Mutating an antibody Fv against a ParE-like toxin domain

The binder covered a patch of strands, loops and helices on a ParE-like toxin domain protein from Gammaproteobacteria, a surface mixing charged and hydrophobic side chains. All structures and outcomes here came from computation, and none was measured experimentally.

Target sequence: MSDEQNEIDVYESRRFTSALKKLSDSQLKIVEDEIDVIIKTPEIGVAKKGDLSHIRVHKFDVTNSQALLGYCWNETSIEIYLLS

Starting Fv: VH: EVQLVESGGGLVQPGGSLRLSCAASGFTGGPPDVHWVRQAPGKGLEWLGEIERALGLTDYADSVKGRFTISADTSKNTAYLQMNSLRAEDTAVYYCARSGYGRLGKRKVYWGQGTLVTVSS VL: DIQMTQSPSSLSASVGDRVTITCRASQDDIVYLAWYQQKPGKAPKLLIYSRRPDQSGVPSRFSGSGSGTDFTLTISSLQPEDFATYYCQQYDDSYATFGQGTKVEIK

This is the structural model for those sequences.
């Protein structure tokens, strides 16, 4: 229980934050919930191949379409770069 | 804790080139946006450009487009500023800064100590 | 590029004074605006991001306001450690631009 107070830092890029501004309130809620999934279980995303192998992609549904969160992570931080 | 260290500054002649480095120490990640900012002696801050380091996407100030190039090496957690066709007015302390947005939309910004570039004959 | 114009360029004030610094953007769009403090020989420090007055670790005497093209940094009661140069910075979808700076000196 006490070790759960060691928090991983979460950083969002400028481009990602700008993409969030285009969402409706309900879409934003869904995306924020999926960011929380990544925070809890960072290995859930599928690693990209090739030069971008440090990027993981988490796929999920937003209303009637699929969305992708692109991120990387390490022991201390999660960095979120992409929403498509 | 993210700690940024600039290096590569020094004396260079007009028309010359110089590459600055911005290395993060303490861990391999950190805020995703890396900026270069300079300050000429006795003058204000001037934003030069940025890179979204993991994807390599860049933006530049009009004043340096075509002469300066920003790049990153994520395996070294390091960003670079390549400066070409240097002029006396490029004399400044060059800072790197890394930024991102935390949860709840709070902006987080970390700065290096700066490295001096002097362009003089 | 968006140009940011600060005023005044310098001011002299006493401890306890209320200090107001303004920043005007060259375009009338709503922008995200930051305020930085810089002391000699040191890197800048972020005080205010956007219109939010509350940054972690920033004294409550610092507040930001404004919209459109006109923005204000207010120090409600100047303290000895507040003598520094202050910069506004616009940072939006395109890129960032700093104002020219405002030096706050002891009277």
């Amino acid at each position: 229980m006490s070790d759960e107070q060691n928090e991983i830092d979460v950083y969002e890029s400028r481009r990602f934050t700008s993409a969030l501004k285009k969402l409706s309130d309900s879409q934003l809620k869904i995306v924020e919930d999926e960011i929380d999934v990544i925070i809890k279980t960072p290995e859930i995303g599928v690693a990209k191949k090739g030069d971008l192998s440090h990027i993981r992609v988490h796929k999920f549904d937003v209303t009637n379409s699929q969305a992708l969160l692109g991120y990387c992570w390490n022991e201390t931080s999660i960095e979120i770069y992409l929403l498509s | 804790e993210v700690q940024l260290v600039e290096s590569g500054g020094g004396l260079v002649q007009p028309g010359g080139s110089l590459r600055l480095s911005c290395a993060a120490s303490g861990f391999t990640g950190g805020p995703p946006d890396v900026h270069w900012v300079r300050q000429a002696p006795g003058k204000g801050l001037e934003w030069l450009g940025e890179i979204e380091r993991a994807l390599g996407l860049t933006d530049y100030a009009d004043s340096v487009k075509g002469r300066f190039t920003i790049s990153a090496d994520t395996s070294k957690n390091t960003a670079y500023l390549q400066m070409n066709s240097l002029r006396a007015e490029d004399t400044a302390v060059y800072y790197c800064a890394r930024s991102g947005y935390g949860r709840l939309g709070k902006r987080k910004v970390y700065w290096g100590q700066g490295t001096l570039v002097t362009v003089s004959s | 590029d968006i140009q940011m114009t600060q005023s005044p360029s310098s001011l002299s004030a006493s401890v306890g004074d209320r200090v107001t610094i303004t920043c005007r953007a060259s375009q009338d769009d709503i922008v995200y605006l930051a305020w930085y403090q810089q002391k000699p020989g040191k890197a800048p420090k972020l005080l205010i991001y956007s219109r939010r007055p509350d940054q972690s670790g920033v004294p409550s005497r610092f507040s930001g306001s404004g919209s459109g093209t006109d923005f204000t940094l207010t120090i409600s009661s100047l303290q000895p450690e507040d003598f520094a140069t202050y910069y506004c910075q616009q940072y939006d979808d395109s890129y960032a631009t700093f104002g020219q700076g405002t030096k706050v000196e002891i009277k």

Binder positions carry H: (heavy) or L: (light) and are numbered sequentially along each chain; unprefixed residues belong to the target. Each round mutated the incumbent, the best design so far, and was compared with it.

Round 1 combined P to L at position H:32, A to G at H:54 and Y to R at H:101. The calculation strongly disfavored it. The original residues, one in each heavy-chain CDR, had touched E12, Y81 and their neighbours. The variant could not be placed reliably, so no single mutation could be blamed.

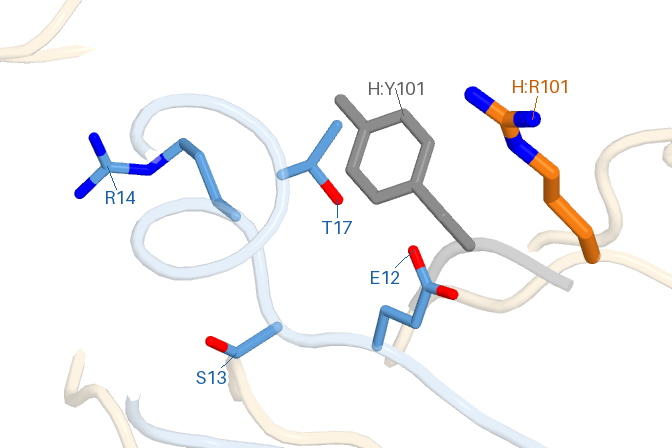
Y to R at H:101, overlaid on the earlier pose near E12, R14 and T17, with the old side chain gray, the new one orange and target residues blue. In every panel, a dashed line is a polar contact in that particular model; the description keeps to bonds found in a majority of the models.

Round 2 paired P to I at position H:32 with A to G at H:54, and was predicted to bind worse. Isoleucine kept the CDR-H1 proline's contacts with E12, S13 and Y81 and added E79. Glycine kept the backbone hydrogen bond to target H54 but lost alanine's contact with Y81. Either change could have been responsible.

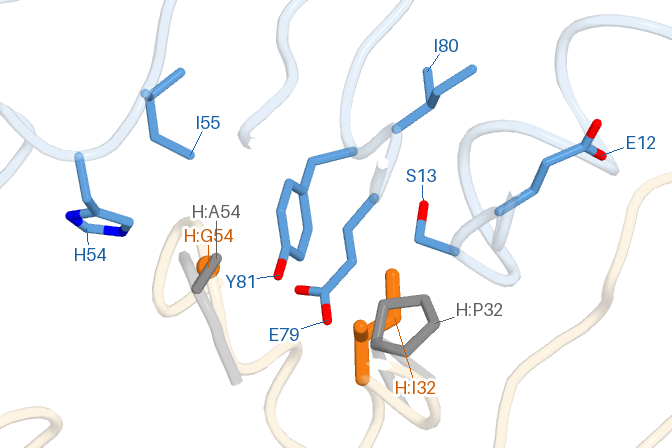
P to I at H:32 and A to G at H:54, with E12, S13, H54 and Y81.

Round 3 made A to G at position H:54 and L to I at H:57, both in CDR-H2. The modelled interaction got stronger. The glycine backbone hydrogen-bonded to both H54 and Y81, perhaps approaching more easily without the methyl group. Isoleucine only grazed R15, and H:D59 lost its salt bridge to that residue. The pair entered the incumbent, their contributions unseparated.

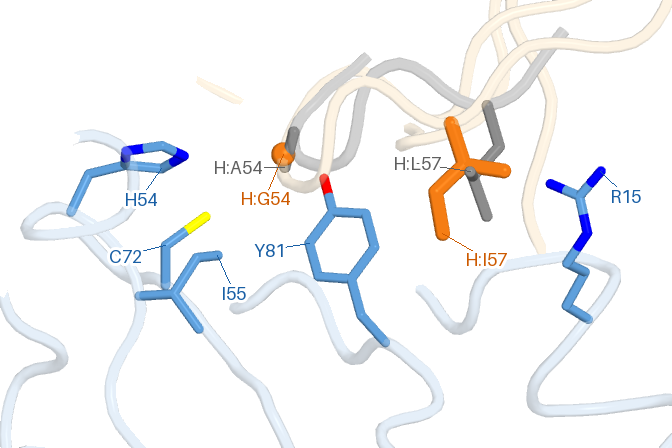
A to G at H:54 and L to I at H:57, with R15, H54 and Y81.

Round 4 introduced T to N at position H:28 and G to L at H:100, and predicted binding fell sharply. Threonine's hydrogen bond to N74 gave way to a backbone bond to S77. In CDR-H3, where glycine had only brushed E12, leucine lay against Y11 and may have crowded the loop.

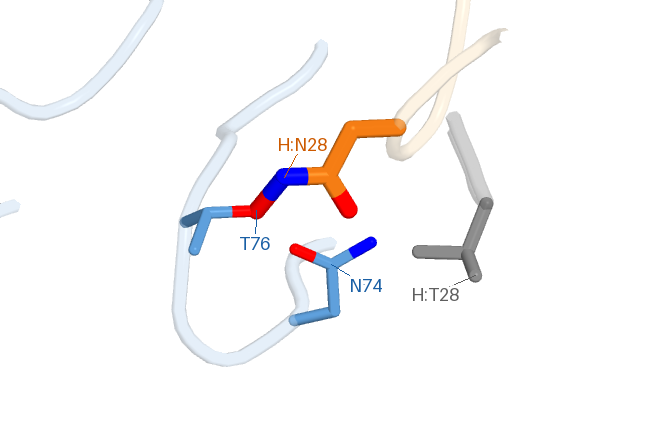
T to N at H:28, near N74 and T76.

Round 5, R to N at position H:103 with Y to F at L:95, was disfavored by the calculation. The CDR-H3 arginine had rested against V10 and I35 and formed a salt bridge with D36. The shorter, neutral asparagine only hydrogen-bonded to the V10 backbone. That seemed the likelier cause, since L:95 lost just a marginal contact with R14.

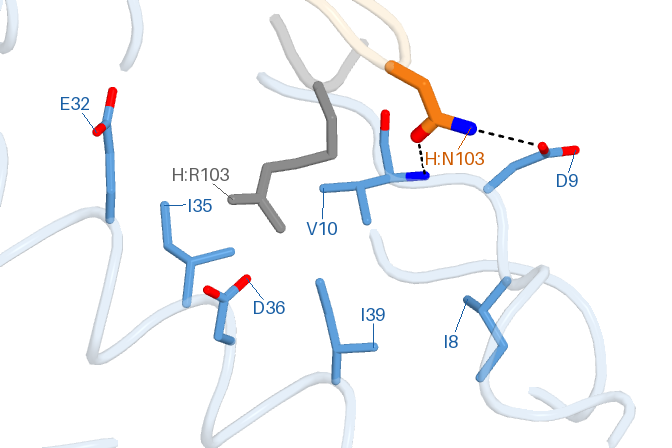
R to N at H:103, with V10, I35 and D36.

Round 6 changed G to E at position H:100 alone, and the modelled interaction got weaker. Glutamate met Y11, while H:R103 lost contact with V10. As with leucine, the added side chain may have disturbed the loop, here also bringing negative charge near E12.

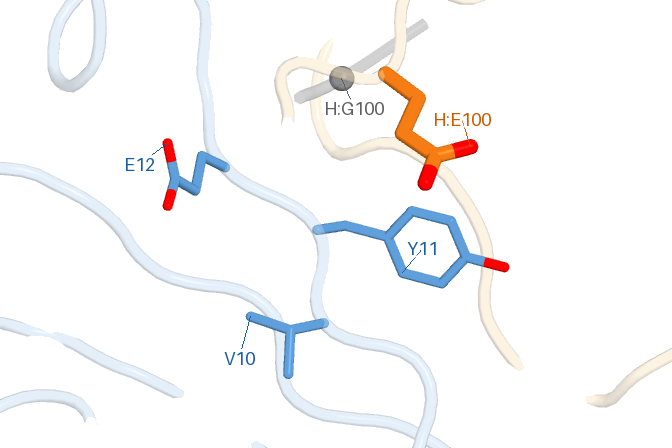
G to E at H:100, beside V10, Y11 and E12.

Round 7 tested P to L at position H:32 alone. It was predicted to bind far worse. Leucine retained proline's contacts and added E79, but hydrogen bonds from H:T28 to N74 and H:G54 to Y81 disappeared. Proline's compact, rigid ring probably held CDR-H1 in a shape that larger, more flexible residues could not.

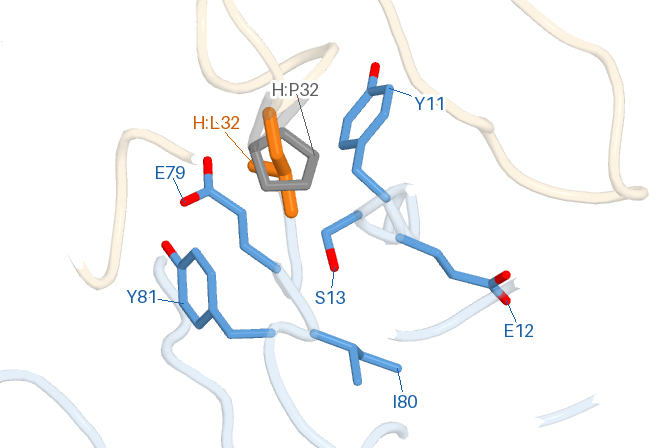
P to L at H:32, with Y11, E12, S13, E79 and Y81.

In round 8, L to E at position H:55 was heavily disfavored by the calculation. Leucine had nestled among I55, Y81 and L83, and the variant gave no dependable binding geometry. Burying a carboxylate in this hydrophobic patch would presumably be costly.

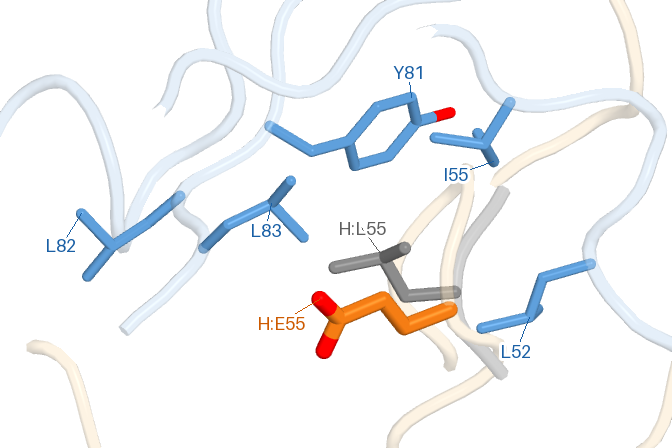
L to E at H:55, overlaid on the earlier pose beside I55, Y81 and L83.

Round 9 brought G to R at position H:30, R to L at H:53 and R to L at H:107. The result was predicted to bind better. H:R30 traded glycine's backbone bonds to S77 and E79 for a salt bridge with E79, taking over from H:R53. H:L53 only skimmed Y81, and H:107 had no persistent contact before or after. H:T28 left N74 and hydrogen-bonded to D9 and T76, while H:G29 also bonded to D9. All three mutations were carried forward, with the credit shared.

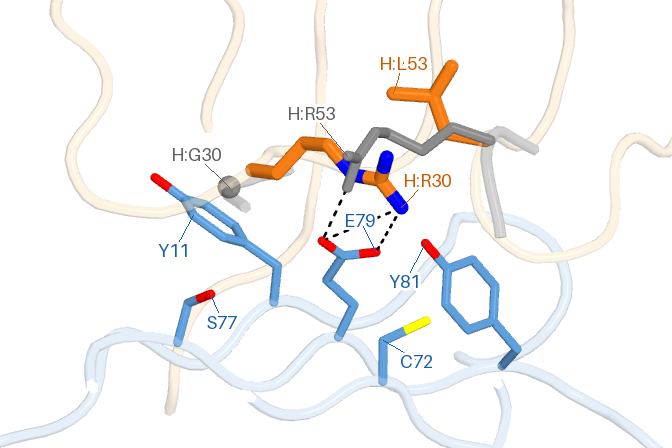
G to R at H:30 and R to L at H:53, with S77, E79 and Y81.

Round 10 repeated G to E at position H:100 on the new incumbent, and the modelled interaction got much weaker. Glutamate again pressed against Y11. Contacts from H:G29 to D9, H:I57 to R15 and H:R103 to I39 were lost, suggesting a disturbance that spread across the heavy-chain loops.

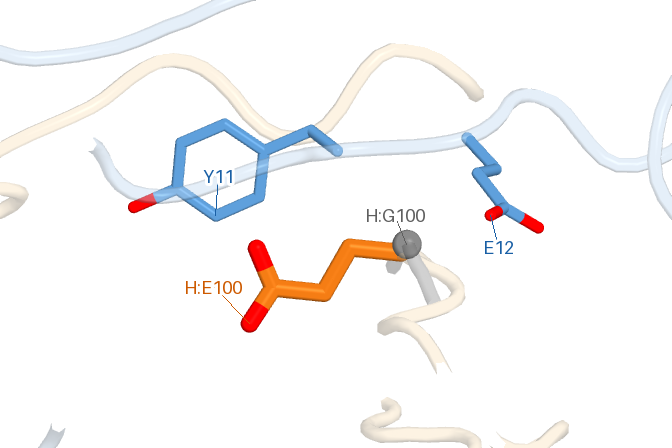
G to E at H:100, next to Y11 and E12.

Round 11 combined E to D at position H:52, Y to N at L:32 and D to Y at L:92. Predicted binding was essentially unchanged. The shorter aspartate still touched Y81 but lost the hydrogen bond to S13 and salt bridge with R15. L:N32 hydrogen-bonded to K21, where tyrosine had lain against it, and L:92 lost its backbone bond to R14. The contacts did not explain why these losses cost so little. The incumbent stayed.

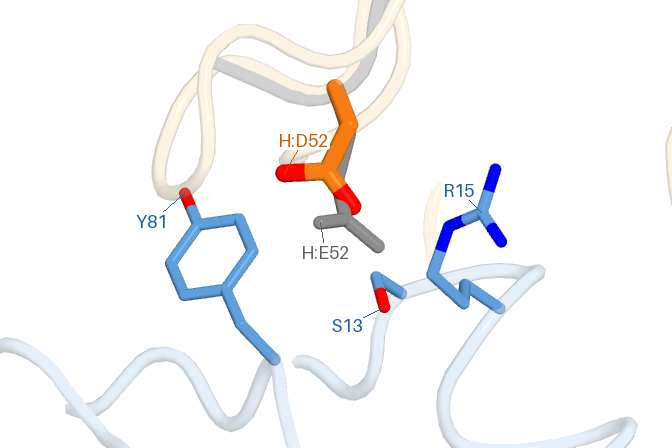
E to D at H:52, with S13, R15 and Y81.

Round 12 made H to K at position H:35, E to Q at H:52 and Y to W at L:49, and was strongly disfavored by the calculation. H:H35 had made no lasting target contact, H:E52 had engaged S13, R15 and Y81, and the framework residue L:Y49 had hydrogen-bonded to K21. With no trustworthy pose for the variant, the cause remained open.

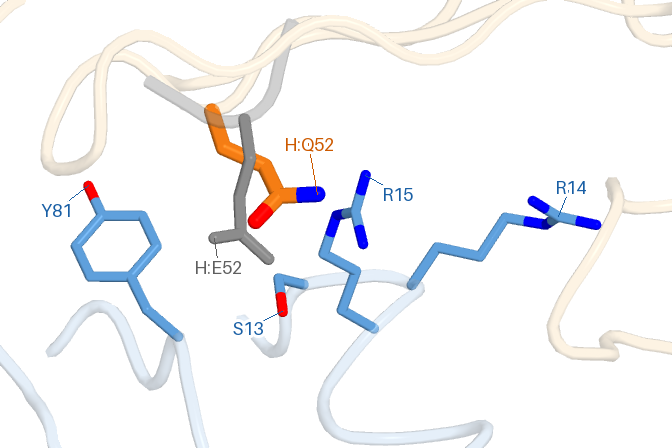
E to Q at H:52, near S13, R15 and Y81.

Round 13, Y to W at position H:101 with D to N at L:92, left the modelled interaction about the same. Tryptophan reproduced tyrosine's backbone bond to E12 and its contacts with R14 and T17, and asparagine kept the backbone bond to R14. Main-chain bonds can survive such side-chain swaps. Neither mutation was kept.

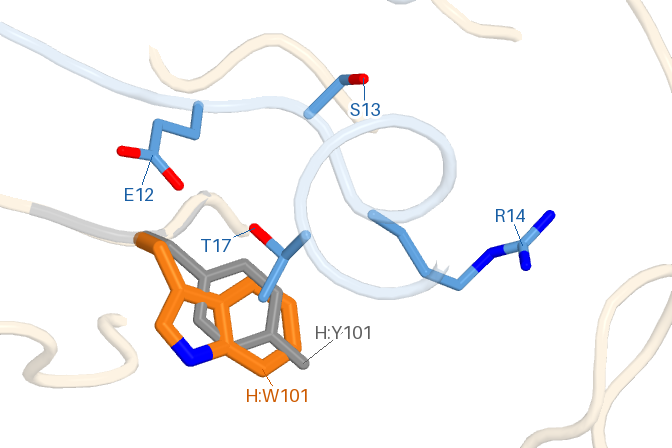
Y to W at H:101, with E12, R14 and T17.

Round 14 tried Y to R at position H:101 alone, and the calculation favored it. Arginine gave up the R14 contact, kept T17 and the backbone bond to E12, and added a salt bridge with E12. That charge pairing, unavailable to either aromatic residue, probably explained the gain, and the mutation joined the incumbent. In hindsight, round 1 had more likely suffered from its leucine at H:32.

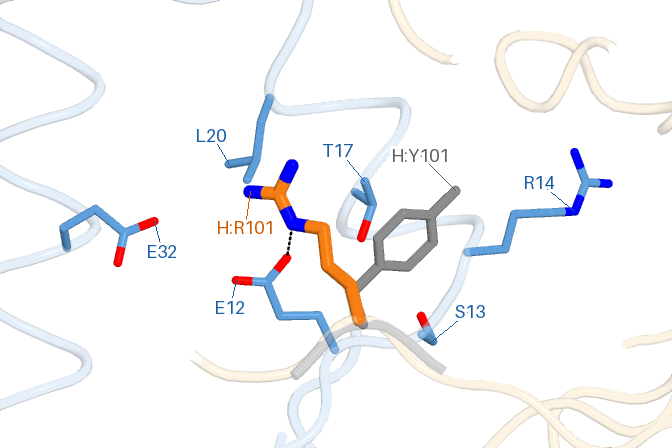
Y to R at H:101, with E12, R14 and T17.

Round 15 combined R to G at position H:30, D to E at H:33 and G to E at H:100. It was predicted to bind much worse. The pose shifted, the E79 salt bridge became a backbone hydrogen bond, and the bonds to D9 and T76 vanished. H:33 lost S13 and its bond to the R14 backbone. H:E100, again against Y11, was already unfavorable alone, so the cost of the other two was uncertain.

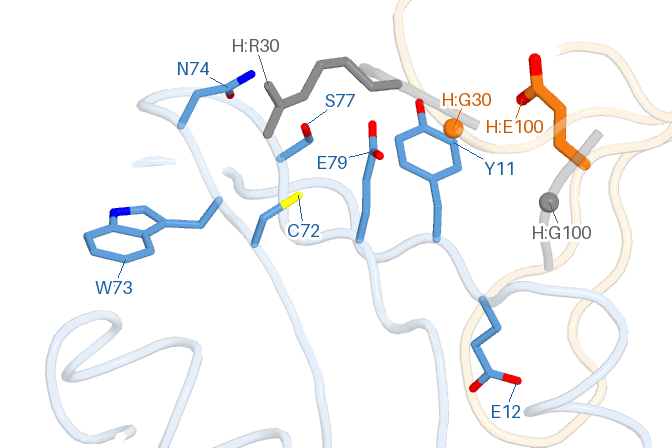
R to G at H:30 and G to E at H:100, with Y11, E12 and E79.

Round 16 paired D to H at position H:33 with L to Y at H:55, and the modelled interaction weakened. Histidine preserved aspartate's contacts, though without a negative charge beside R14. Tyrosine kept I55 and Y81 but exchanged L83 for L52 and L82, while H:E52 lost S13 and H:I57 lost R15. The bulkier ring may have displaced CDR-H2, but the two effects were not separated.

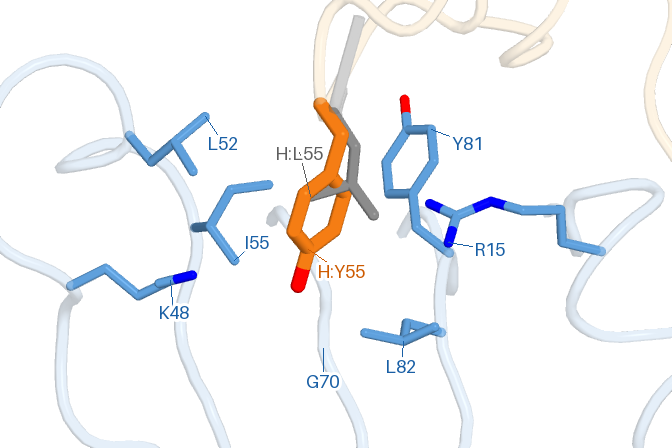
L to Y at H:55, with L52, I55, Y81 and L82.

Round 17 joined P to L at position H:32 with G to E at H:100. The calculation disfavored it by a wide margin. Leucine held none of proline's contacts, glutamate again met Y11, and CDR-H1 lost its bonds to D9 and T76. This agreed with each mutation's result alone.

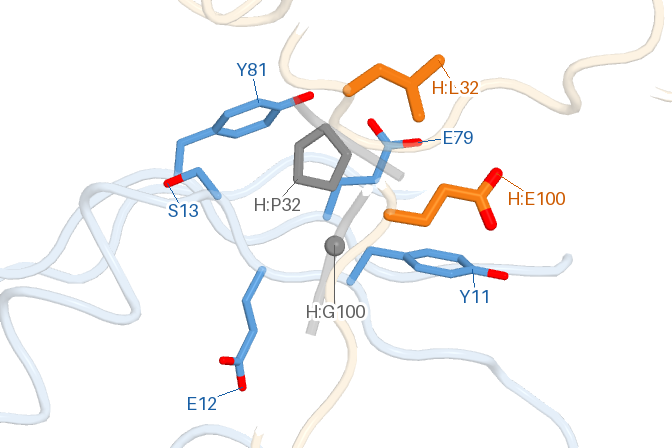
P to L at H:32 and G to E at H:100, with Y11, E12, S13 and Y81.

The best design was the round 14 incumbent, carrying H:R30, H:L53, H:G54, H:I57, H:R101 and H:L107. It was predicted to bind far better than the start, with a confidently modelled interface.

Final Fv: VH: EVQLVESGGGLVQPGGSLRLSCAASGFTGRPPDVHWVRQAPGKGLEWLGEIELGLGITDYADSVKGRFTISADTSKNTAYLQMNSLRAEDTAVYYCARSGRGRLGKLKVYWGQGTLVTVSS VL: DIQMTQSPSSLSASVGDRVTITCRASQDDIVYLAWYQQKPGKAPKLLIYSRRPDQSGVPSRFSGSGSGTDFTLTISSLQPEDFATYYCQQYDDSYATFGQGTKVEIK

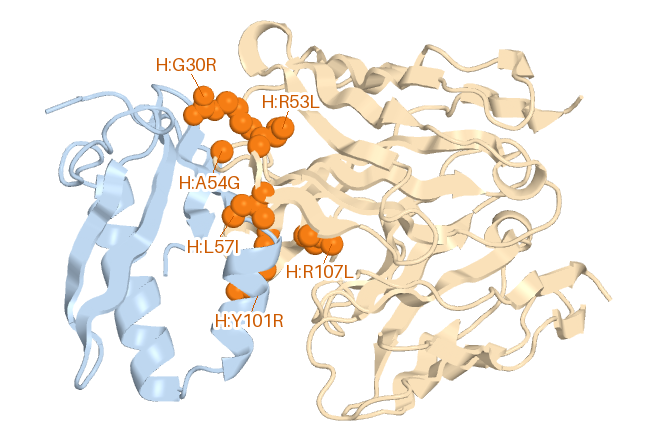
The final complex, with the target pale blue, the binder pale orange and side chains that differ from the start as orange spheres.

For this target, the predictions favored long, positive side chains facing its acidic residues: arginine at H:101 for E12, H:103 for D36 and H:30 for E79, though only the first was tested alone. Basic R14 was met by H:D33, H:E50, L:Y91 and backbone hydrogen bonds from CDR-L3, while the light chain also engaged K21. The I55, Y81 and L83 patch suited a medium-sized hydrophobic residue, leucine at H:55, beside a glycine at H:54 that bonded through its backbone.

The predictions also favored keeping proline at H:32 and glycine at H:100, around Y11 and E12. They argued against larger residues at either position, a negative charge at H:55, and probably a short, neutral residue at H:103. Added contact counted for little when neighbouring interactions were lost with it.